# An antibody Fv against a TNase-like domain-containing protein

The binder covered a short helix near the C-terminus of its target, a TNase-like domain-containing protein, together with the loop that follows it. The helix offered polar and acidic side chains beside a leucine, while the loop carried arginine and lysine.

Target sequence: MYEYNAKLIRIVDGDTLDAMIDIGFDVWVKKRIRLAGINAPESRTRDLEEKKLGLKAKSRLAEVLDEANNEFRIISHGVGKYGRCLGEIFIGDVSVNSQLLEEGIVRKYK

Starting Fv: VH: EVQLVESGGGLVQPGGSLRLSCAASGFDIDDGSMHWVRQAPGKGLEWVASILVGFSKTYYADSVKGRFTISADTSKNTAYLQMNSLRAEDTAVYYCARFYELKLDYWGQGTLVTVSS VL: DIQMTQSPSSLSASVGDRVTITCRASQRLRQKNGLAWYQQKPGKAPKLLIYSASKLASGVPSRFSGSRSGTDFTLTISSLQPEDFATYYCQQYQFGSPYTFGQGTKVEIK

Computed backbone of the complex, before any changes:
């Protein structure tokens, strides 16, 4: 698996974000990252209860990354059709994917 | 409604083994984490072990490492604590608790483990 | 493991008194607000009072409050009530590592 330094561009929802990924040699690529192993409620839905939970998860992911100056590492599990990256992101030794699941803000991807 | 029910406590001799169960209802143990917390008679709370079931990550207090194993069976929605090489100082009420939404919000009633000759 | 030093170990107070209990972490916490306060009465499981250092749990009276200054955490009961005689515990939660409790503070009626 490949591990890269990354800087947040924006949070898309509680399990998806856009980031600039440092792939070495001063080359940075923009990727949409889907957080592996978790599933956030949809923040862009007509279901008001699901939307509320989705906005909470989105806000929490933003808070977690902001505490690390929006810098993190990603371990890529692969890049899908149209370039979306599936991966696990880290601040220090702590997986953000695992933290969000443990916090109960997101659910396990089944 | 969320419920946690511990079972499997009892009297056991030093060096023996015991398995505790924590049956959960009202939520999926894949979400959040499951914890064991113990309290010796007349003493304070001691965190023992946890499992983040969704990622199969386990953590242990130094006092139980190598002797206790936390596990889960998602098909039964149940967490377990396998306790081996038991010592007198392991005598306690063992609580199961859920960590969810940044808090240990639901606790079981506890199950007593007595390690005595 | 992070040690939580709780003080005082016991105190006597009258109904209506302001009560303050402190916990100090042995080192800086990565999740700086990863601390909760619990109330326990004899023969009962602990009940959550405060999480995330300062957030009041559902159904907990507003006379309870929590705060953080660096590695020092404080639980305050603004006006002690008869039902508040109990033992209080702090507990740190740092994701990716063991959690730990303070040794407890027994609050007794004077």
């Amino acid at each position: 698996m490949y591990e890269y330094n990354a800087k947040l561009i924006r949070i898309v929802d509680g399990d998806t974000l856009d980031a600039m990924i440092d792939i070495g040699f001063d080359v940075w690529v923009k990727k949409r990252i889907r957080l592996a192993g978790i599933n956030a409620p949809e923040s862009r839905t007509r279901d008001l209860e699901e939307k509320k939970l989705g906005l909470k998860a989105k806000s929490r992911l933003a808070e977690v990354l902001d505490e690390a100056n929006n810098e993190f590492r990603i371990i890529s599990h692969g890049v899908g059709k149209y370039g979306r990256c599936l991966g696990e992101i880290f601040i220090g030794d702590v997986s953000v994917n695992s933290q969000l699941l443990e916090e109960g803000i997101v659910r396990k991807y089944k | 409604e969320v419920q946690l029910v511990e079972s499997g406590g009892g009297l056991v001799q030093p060096g023996g083994s015991l398995r505790l169960s924590c049956a959960a209802s009202g939520f999926d143990i894949d979400d959040g984490s499951m914890h064991w917390v113990r309290q010796a008679p007349g003493k304070g709370l001691e965190w023992v072990a946890s499992i983040l079931v969704g990622f199969s990550k386990t953590y242990y207090a130094d006092s139980v490492k190598g002797r206790f194993t936390i596990s889960a069976d998602t098909s039964k929605n149940t967490a377990y604590l396998q306790m081996n090489s038991l010592r007198a100082e392991d005598t306690a009420v063992y609580y199961c608790a859920r960590f969810y939404e940044l808090k240990l919000d639901y606790w079981g009633q506890g199950t007593l483990v007595t390690v005595s000759s | 493991d992070i040690q939580m030093t709780q003080s005082p170990s016991s105190l006597s107070a009258s109904v209506g008194d302001r009560v303050t209990i402190t916990c100090r972490a042995s080192q800086r916490l990565r999740q700086k607000n990863g601390l909760a306060w619990y109330q326990q009465k004899p023969g009962k499981a602990p009940k959550l009072l405060i999480y995330s250092a300062s957030k009041l749990a559902s159904g907990v009276p507003s006379r309870f409050s929590g705060s953080r200054s660096g590695t020092d955490f404080t639980l305050t009961i603004s006006s002690l009530q008869p039902e508040d005689f109990a033992t209080y515990y702090c507990q740190q939660y740092q994701f990716g590592s063991p959690y730990t409790f303070g040794q407890g503070t027994k609050v007794e009626i004077k």

Residues are numbered sequentially along each chain, not by an antibody scheme. Every structure and binding outcome here was computed, and none was measured.

## The heavy-chain loops and the interface rim

The first mutant had aspartate in place of heavy-chain Gly32 and methionine in place of heavy-chain Leu102. The glycine had shared a backbone hydrogen bond with target Leu101, and the leucine with target Glu103, against which it also rested. Predicted affinity fell sharply, so the starting design remained the current lead. No reliable pose emerged, and neither mutation could be blamed alone.

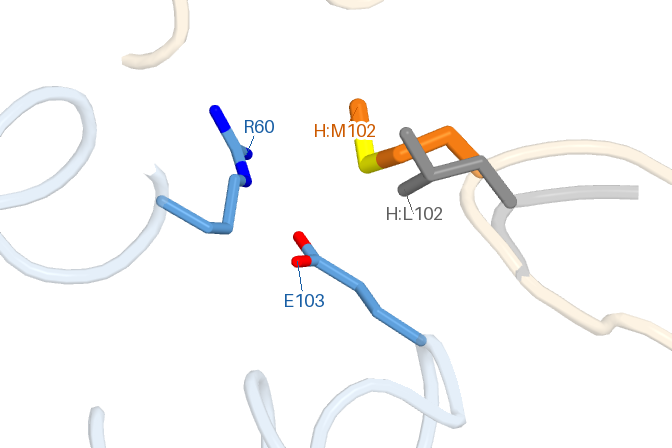
Methionine (orange, new) in place of heavy-chain Leu102 (gray, old), with target Arg60 and Glu103 in blue. Here and below, any dashes link polar atoms that lie close in one sampled model; the text goes by what most predictions agree on, which may be fewer bonds.

Next came glutamate in place of heavy-chain Asp30, which lay against target Lys108 and formed a salt bridge with target Lys110. The mutation was predicted to be harmless but was not kept. Glutamate made the same contacts, suggesting that either length of acid fitted.

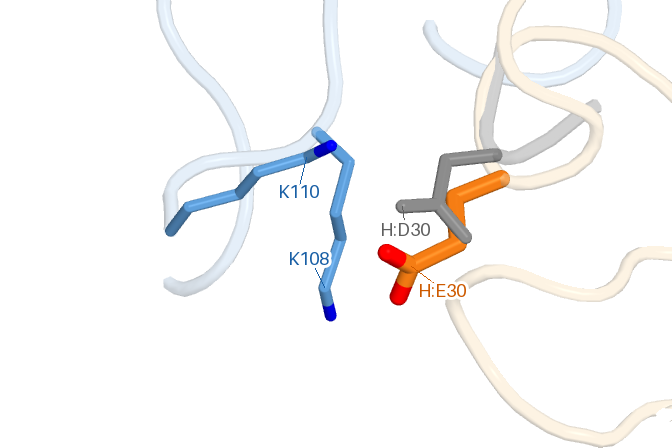
Glutamate in place of heavy-chain Asp30, with target Lys108 and Lys110.

Alanine in place of heavy-chain Asp28 was paired with leucine in place of light-chain Phe95. The aspartate had formed a salt bridge with target Lys110, while the ring had covered target Gln99, Glu102 and Glu103. This mutant was a far poorer predicted binder and could not be placed with confidence. The lost charge, the lost ring or both may have mattered.

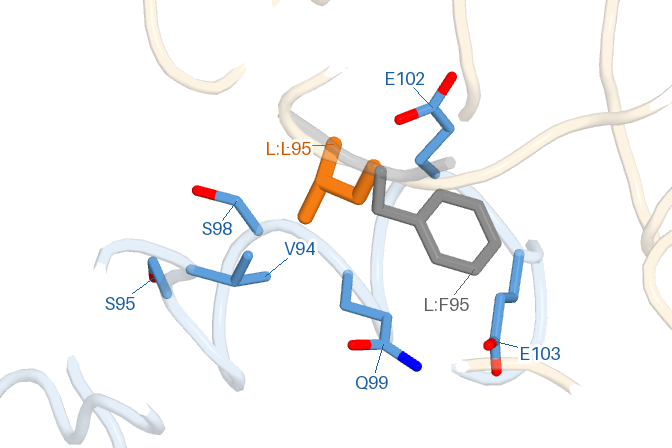
Leucine in place of light-chain Phe95, with target Gln99, Glu102, Glu103 and their neighbors.

Another mutant carried isoleucine in place of heavy-chain Asp31 and serine in place of heavy-chain Gly32. The aspartate had touched target Arg107 and hydrogen-bonded to the backbone of target Lys108, beside the glycine's bond to target Leu101. The pair was computed to be strongly unfavorable. Without a dependable pose, the cause stayed unresolved.

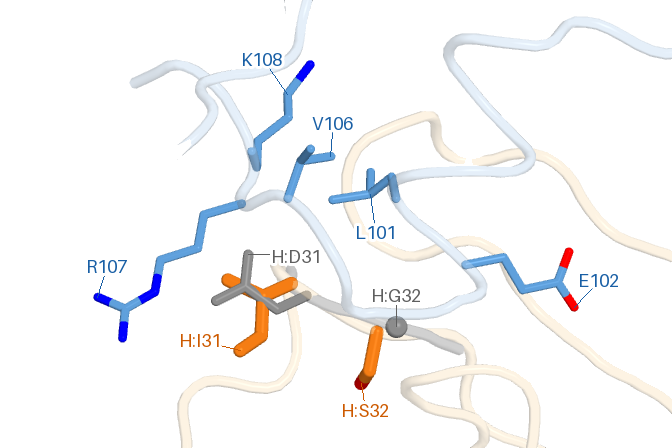
Isoleucine and serine in place of heavy-chain Asp31 and Gly32, overlaid on the earlier pose with target Leu101, Arg107 and Lys108.

Arginine in place of heavy-chain Ser33 came with glutamate in place of heavy-chain Gly54. The serine had hydrogen-bonded to target Glu102, and the glycine's backbone to target Lys108. These mutations were expected to reduce affinity greatly. No convincing complex formed, perhaps because long, charged side chains crowded sites that had held small ones.

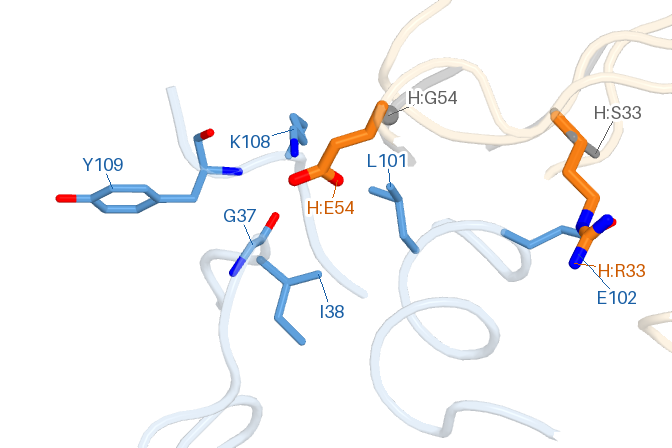
Arginine and glutamate in place of heavy-chain Ser33 and Gly54, overlaid on the earlier pose with target Glu102 and Lys108.

## Around target Glu102

Histidine was tried in place of heavy-chain Phe99, a CDR-H3 residue resting against target Glu102. Predicted affinity rose sharply, and this mutant became the current lead. The histidine hydrogen-bonded to the side chain and backbone of target Glu102 and also touched target Glu103. Heavy-chain Ser33 gained a bond to the backbone of target Glu102, heavy-chain His35 bonded to its side chain, and heavy-chain Leu102 reached target Arg60. A polar ring probably suited the carboxylate because it offered hydrogen bonds that phenylalanine could not.

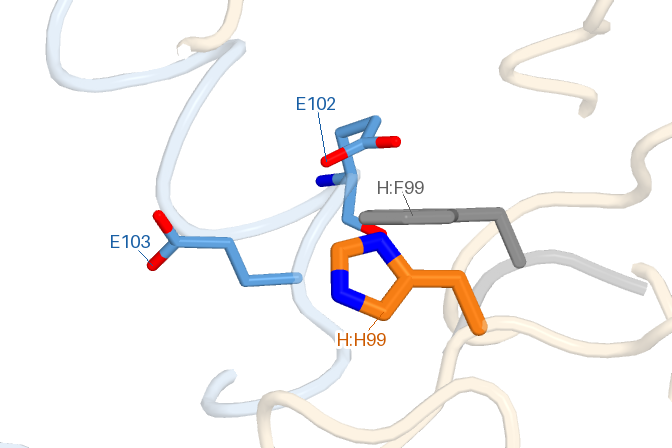
Histidine in place of heavy-chain Phe99, with target Glu102 and Glu103.

On this background, tyrosine went in place of heavy-chain Ser33, which now held both the side chain and backbone of target Glu102. The mutation was predicted to be very harmful. It left no trustworthy pose, plausibly because the ring was too large for the site.

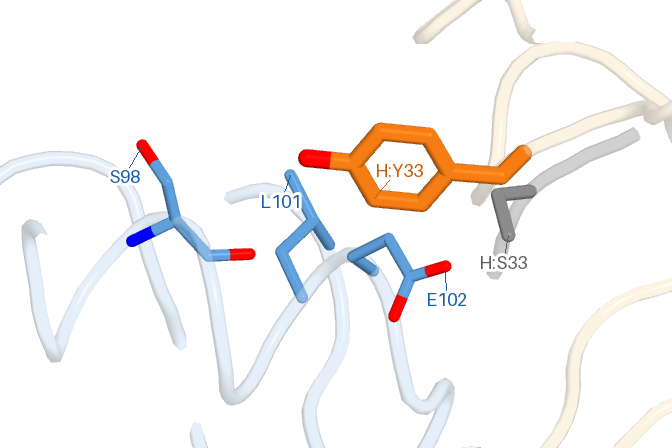
Tyrosine in place of heavy-chain Ser33, overlaid on the earlier pose with target Ser98, Leu101 and Glu102.

Asparagine in place of heavy-chain His99 altered the residue bonded to target Glu102 and touching target Glu103. The result was a much poorer predicted binder. Asparagine kept only a side-chain bond to target Glu102, and heavy-chain Gly32, Ser33 and His35 lost hydrogen bonds, despite some new packing elsewhere. Polarity alone seemed insufficient without histidine's shape.

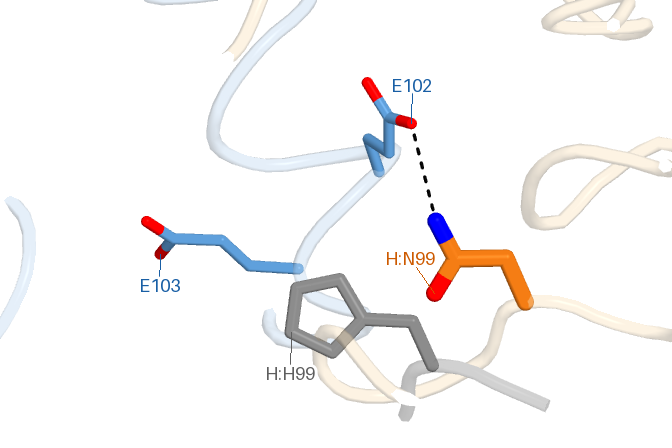
Asparagine in place of heavy-chain His99, with target Glu102 and Glu103.

The next mutant had lysine in place of heavy-chain His35, another hydrogen-bond partner of target Glu102. Predicted affinity was essentially unchanged, and histidine stayed. Lysine made a salt bridge to the same glutamate, a gain possibly offset by the cost of removing water from its charge.

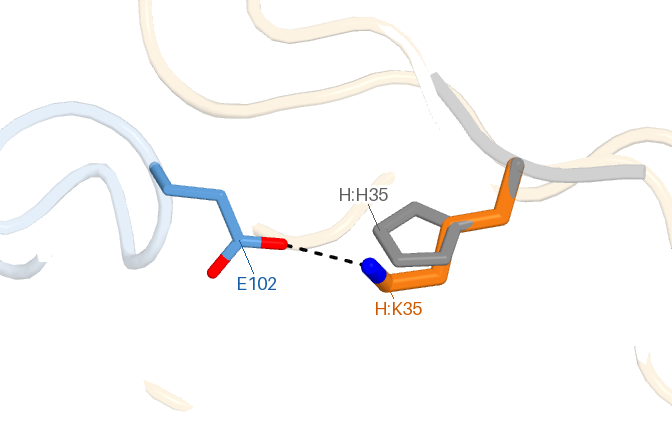
Lysine in place of heavy-chain His35, with target Glu102.

## Along the target helix

Histidine in place of heavy-chain Ser33 was combined with lysine in place of heavy-chain Leu52. The serine had bonded to target Glu102, and the leucine had lain across target Ser98, Leu101 and Glu102. The combination was computed to be highly unfavorable, with no reliable pose. Crowding at the first site or a buried charge at the second could have been responsible.

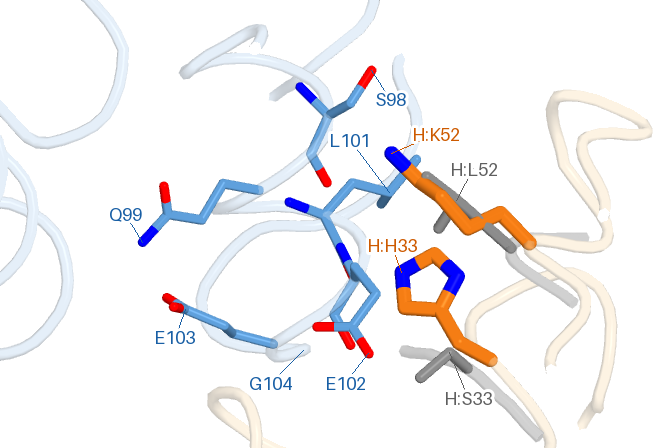
Histidine and lysine in place of heavy-chain Ser33 and Leu52, overlaid on the earlier pose with target Ser98, Leu101 and Glu102.

Arginine went in place of light-chain Gln31, which only grazed target Arg60, Glu67 and Gln99. Predicted affinity fell. The arginine formed salt bridges with target Glu102 and Glu103 but sat near the positive charge of target Arg60, and heavy-chain His35 lost its bond to target Glu102. Those costs apparently outweighed the new attractions.

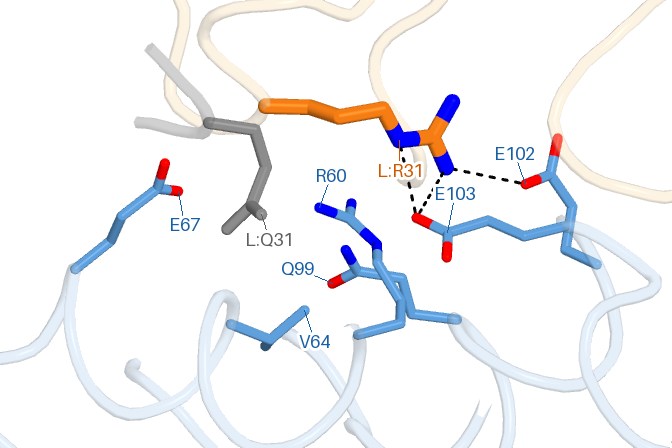
Arginine in place of light-chain Gln31, with target Arg60, Glu102 and Glu103.

Tryptophan in place of heavy-chain Leu52 came with leucine in place of heavy-chain Gly54. The old residues had, respectively, lain along the target helix and bonded to target Lys108. This mutant was a far poorer predicted binder. Its position on the target was uncertain, and added bulk at either site may have obstructed the fit.

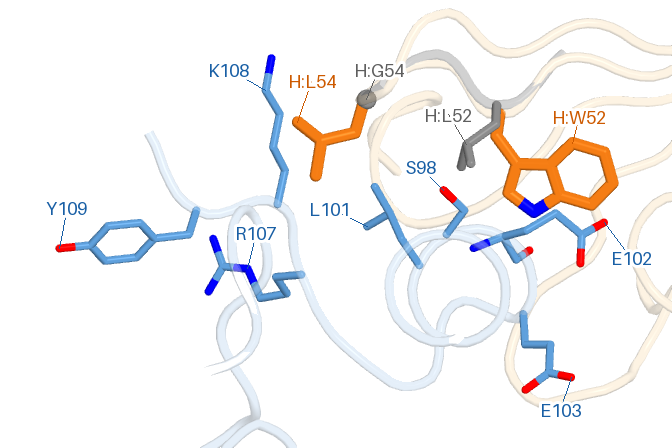
Tryptophan and leucine in place of heavy-chain Leu52 and Gly54, overlaid on the earlier pose with target Ser98, Leu101, Glu102 and Lys108.

In CDR-H3, tyrosine in place of heavy-chain His99 accompanied asparagine in place of heavy-chain Tyr100. The histidine had bonded to target Glu102, and the original tyrosine had covered target Gly104. The pair was expected to reduce affinity. The new tyrosine touched target Glu102 and Glu103 without hydrogen bonding, and the asparagine scarcely reached the target. Heavy-chain Gly32, Ser33 and His35 also lost bonds. New salt bridges to target Arg107 and Lys56 apparently did not compensate, though each mutation's share was unknown.

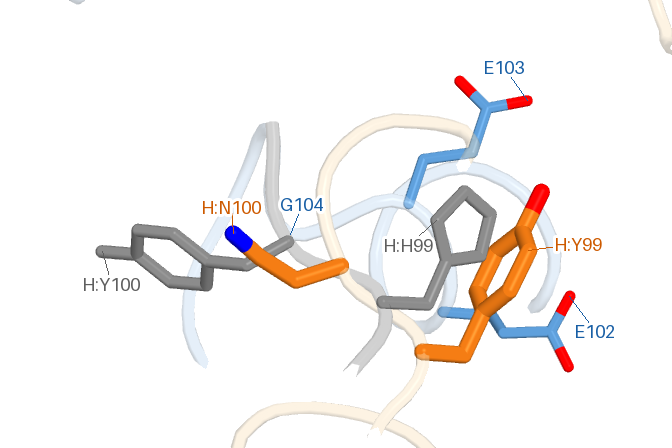
Tyrosine and asparagine in place of heavy-chain His99 and Tyr100, with target Glu102, Glu103 and Gly104.

Glycine was then put in place of heavy-chain Ser33, the small polar partner of target Glu102. Predicted affinity dropped steeply, and no credible pose remained. Since glycine could not crowd the site, serine's hydroxyl or its restraint on the backbone probably mattered as well as its size.

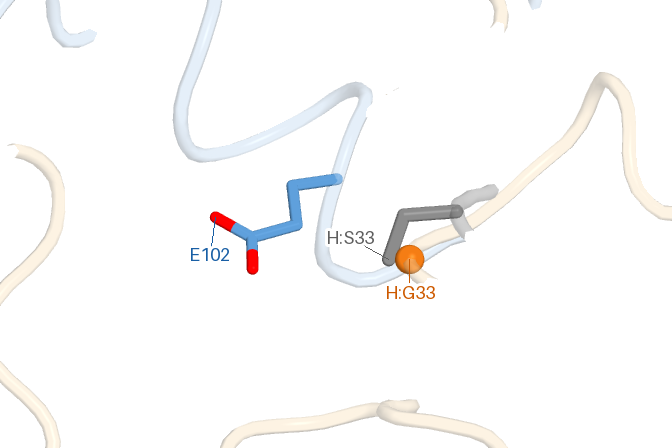
Glycine in place of heavy-chain Ser33, with target Glu102.

## CDR-L3 and the neighboring heavy-chain loops

Tryptophan went in place of light-chain Tyr99, which hydrogen-bonded to target Glu102. The mutation was predicted to be helpful and joined the current lead. Tryptophan lay against the glutamate without that bond, while light-chain Arg30 gained a hydrogen bond to target Gln99. With the heavy chain already supplying polar partners, a broader ring may have been worth more than another hydroxyl.

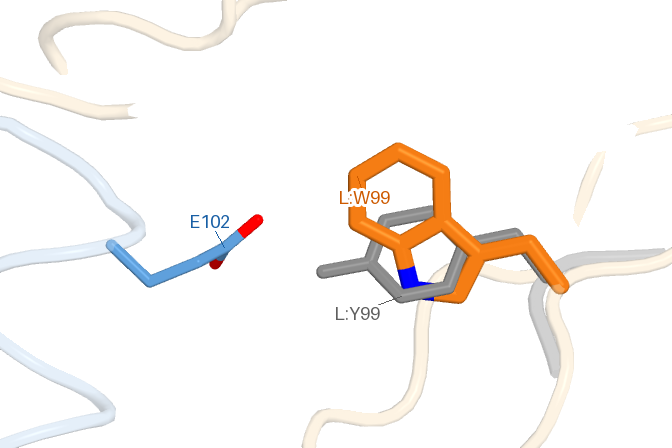
Tryptophan in place of light-chain Tyr99, with target Glu102.

Isoleucine in place of heavy-chain Leu52 was paired with asparagine in place of heavy-chain Phe55. The leucine had touched target Ser98, Leu101 and Glu102, while the ring had spanned target Gly37, Ile38, Asn97, Ser98 and Leu101. This mutant was a better predicted binder and became the current lead. Isoleucine preserved the leucine's contacts, and asparagine hydrogen-bonded to target Ser98 while touching target Leu101. The new bond may have helped, but heavy-chain Gly32 and Gly54 lost their backbone bonds, so the contacts did not fully explain the gain or assign it to either mutation.

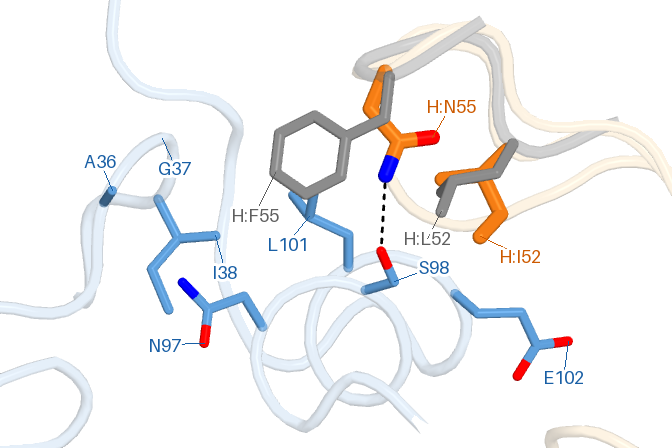
Isoleucine and asparagine in place of heavy-chain Leu52 and Phe55, with target Ile38, Ser98, Leu101 and Glu102.

Valine was tried in place of heavy-chain Gly32, which by now only brushed target Leu101, Glu102 and Gly104. It was computed to be neutral and was not carried forward. Valine made no persistent target contact, suggesting that glycine was dispensable in this background.

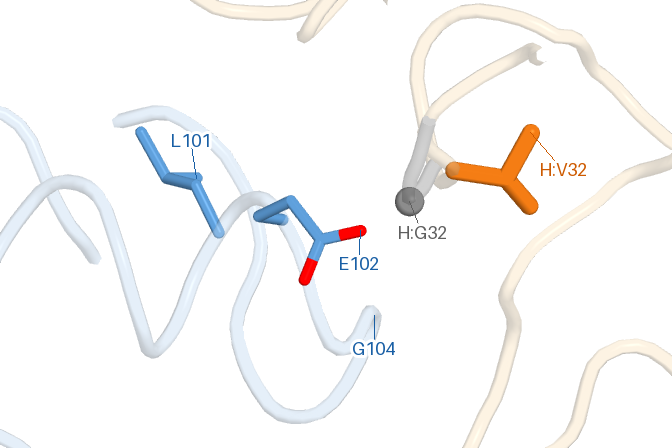
Valine in place of heavy-chain Gly32, with target Leu101, Glu102 and Gly104.

Lysine went in place of light-chain Phe95, whose ring now lay over target Val94, Ser98, Gln99 and Glu102. The mutation was predicted to be harmful. Lysine still touched target Val94 and Gln99 and formed a salt bridge with target Glu102, but heavy-chain Ser33, His35 and His99 all lost their bonds to that carboxylate. The new charge seemed to compete with the existing partners.

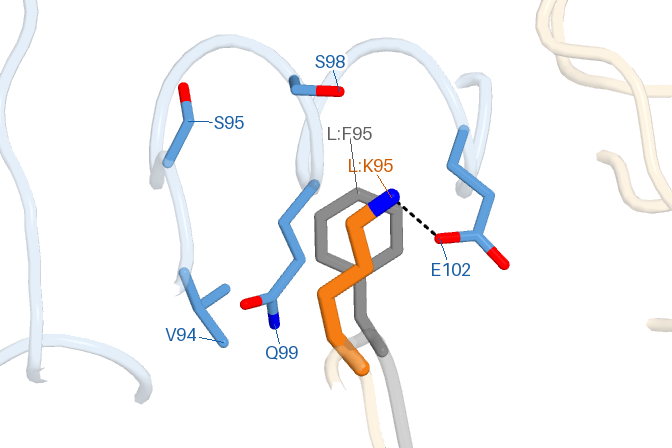
Lysine in place of light-chain Phe95, with target Val94, Ser98, Gln99 and Glu102.

## The whole interface

The best design overall carried the new heavy-chain Ile52, Asn55 and His99 and light-chain Trp99. It was a far better predicted binder than the start, with a confidently modelled interface.

Final Fv: VH: EVQLVESGGGLVQPGGSLRLSCAASGFDIDDGSMHWVRQAPGKGLEWVASIIVGNSKTYYADSVKGRFTISADTSKNTAYLQMNSLRAEDTAVYYCARHYELKLDYWGQGTLVTVSS VL: DIQMTQSPSSLSASVGDRVTITCRASQRLRQKNGLAWYQQKPGKAPKLLIYSASKLASGVPSRFSGSRSGTDFTLTISSLQPEDFATYYCQQYQFGSPWTFGQGTKVEIK

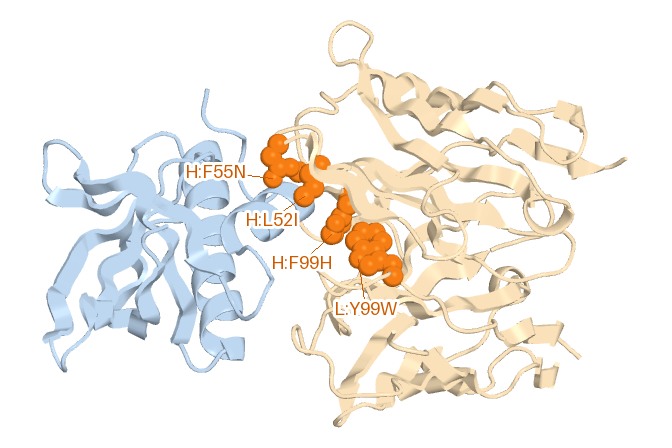
The final complex, with the target pale blue, the binder pale orange and the mutated side chains as orange spheres.

Above all, the predictions favored surrounding target Glu102 with well-fitted hydrogen-bond donors: serine at heavy-chain 33, histidine at heavy-chain 99, and histidine or lysine at heavy-chain 35. Beside these they favored aromatic packing from light-chain Phe95 and Trp99. Along the helix they preferred a medium-sized aliphatic residue at heavy-chain 52, with isoleucine and Asn55 succeeding as a pair. The backbones of heavy-chain Glu101 and Leu102 held target Glu103, while heavy-chain Asp31, Lys57 and Glu101 paired with target Arg107, Glu88 and Lys56, respectively.

The predictions argued against enlarging or trimming heavy-chain Ser33, replacing heavy-chain His99, or adding light-chain positive charges that disturbed the bonds to target Glu102. Bulk or charge at heavy-chain 52 and 54 also looked risky, although that evidence came only from double mutants.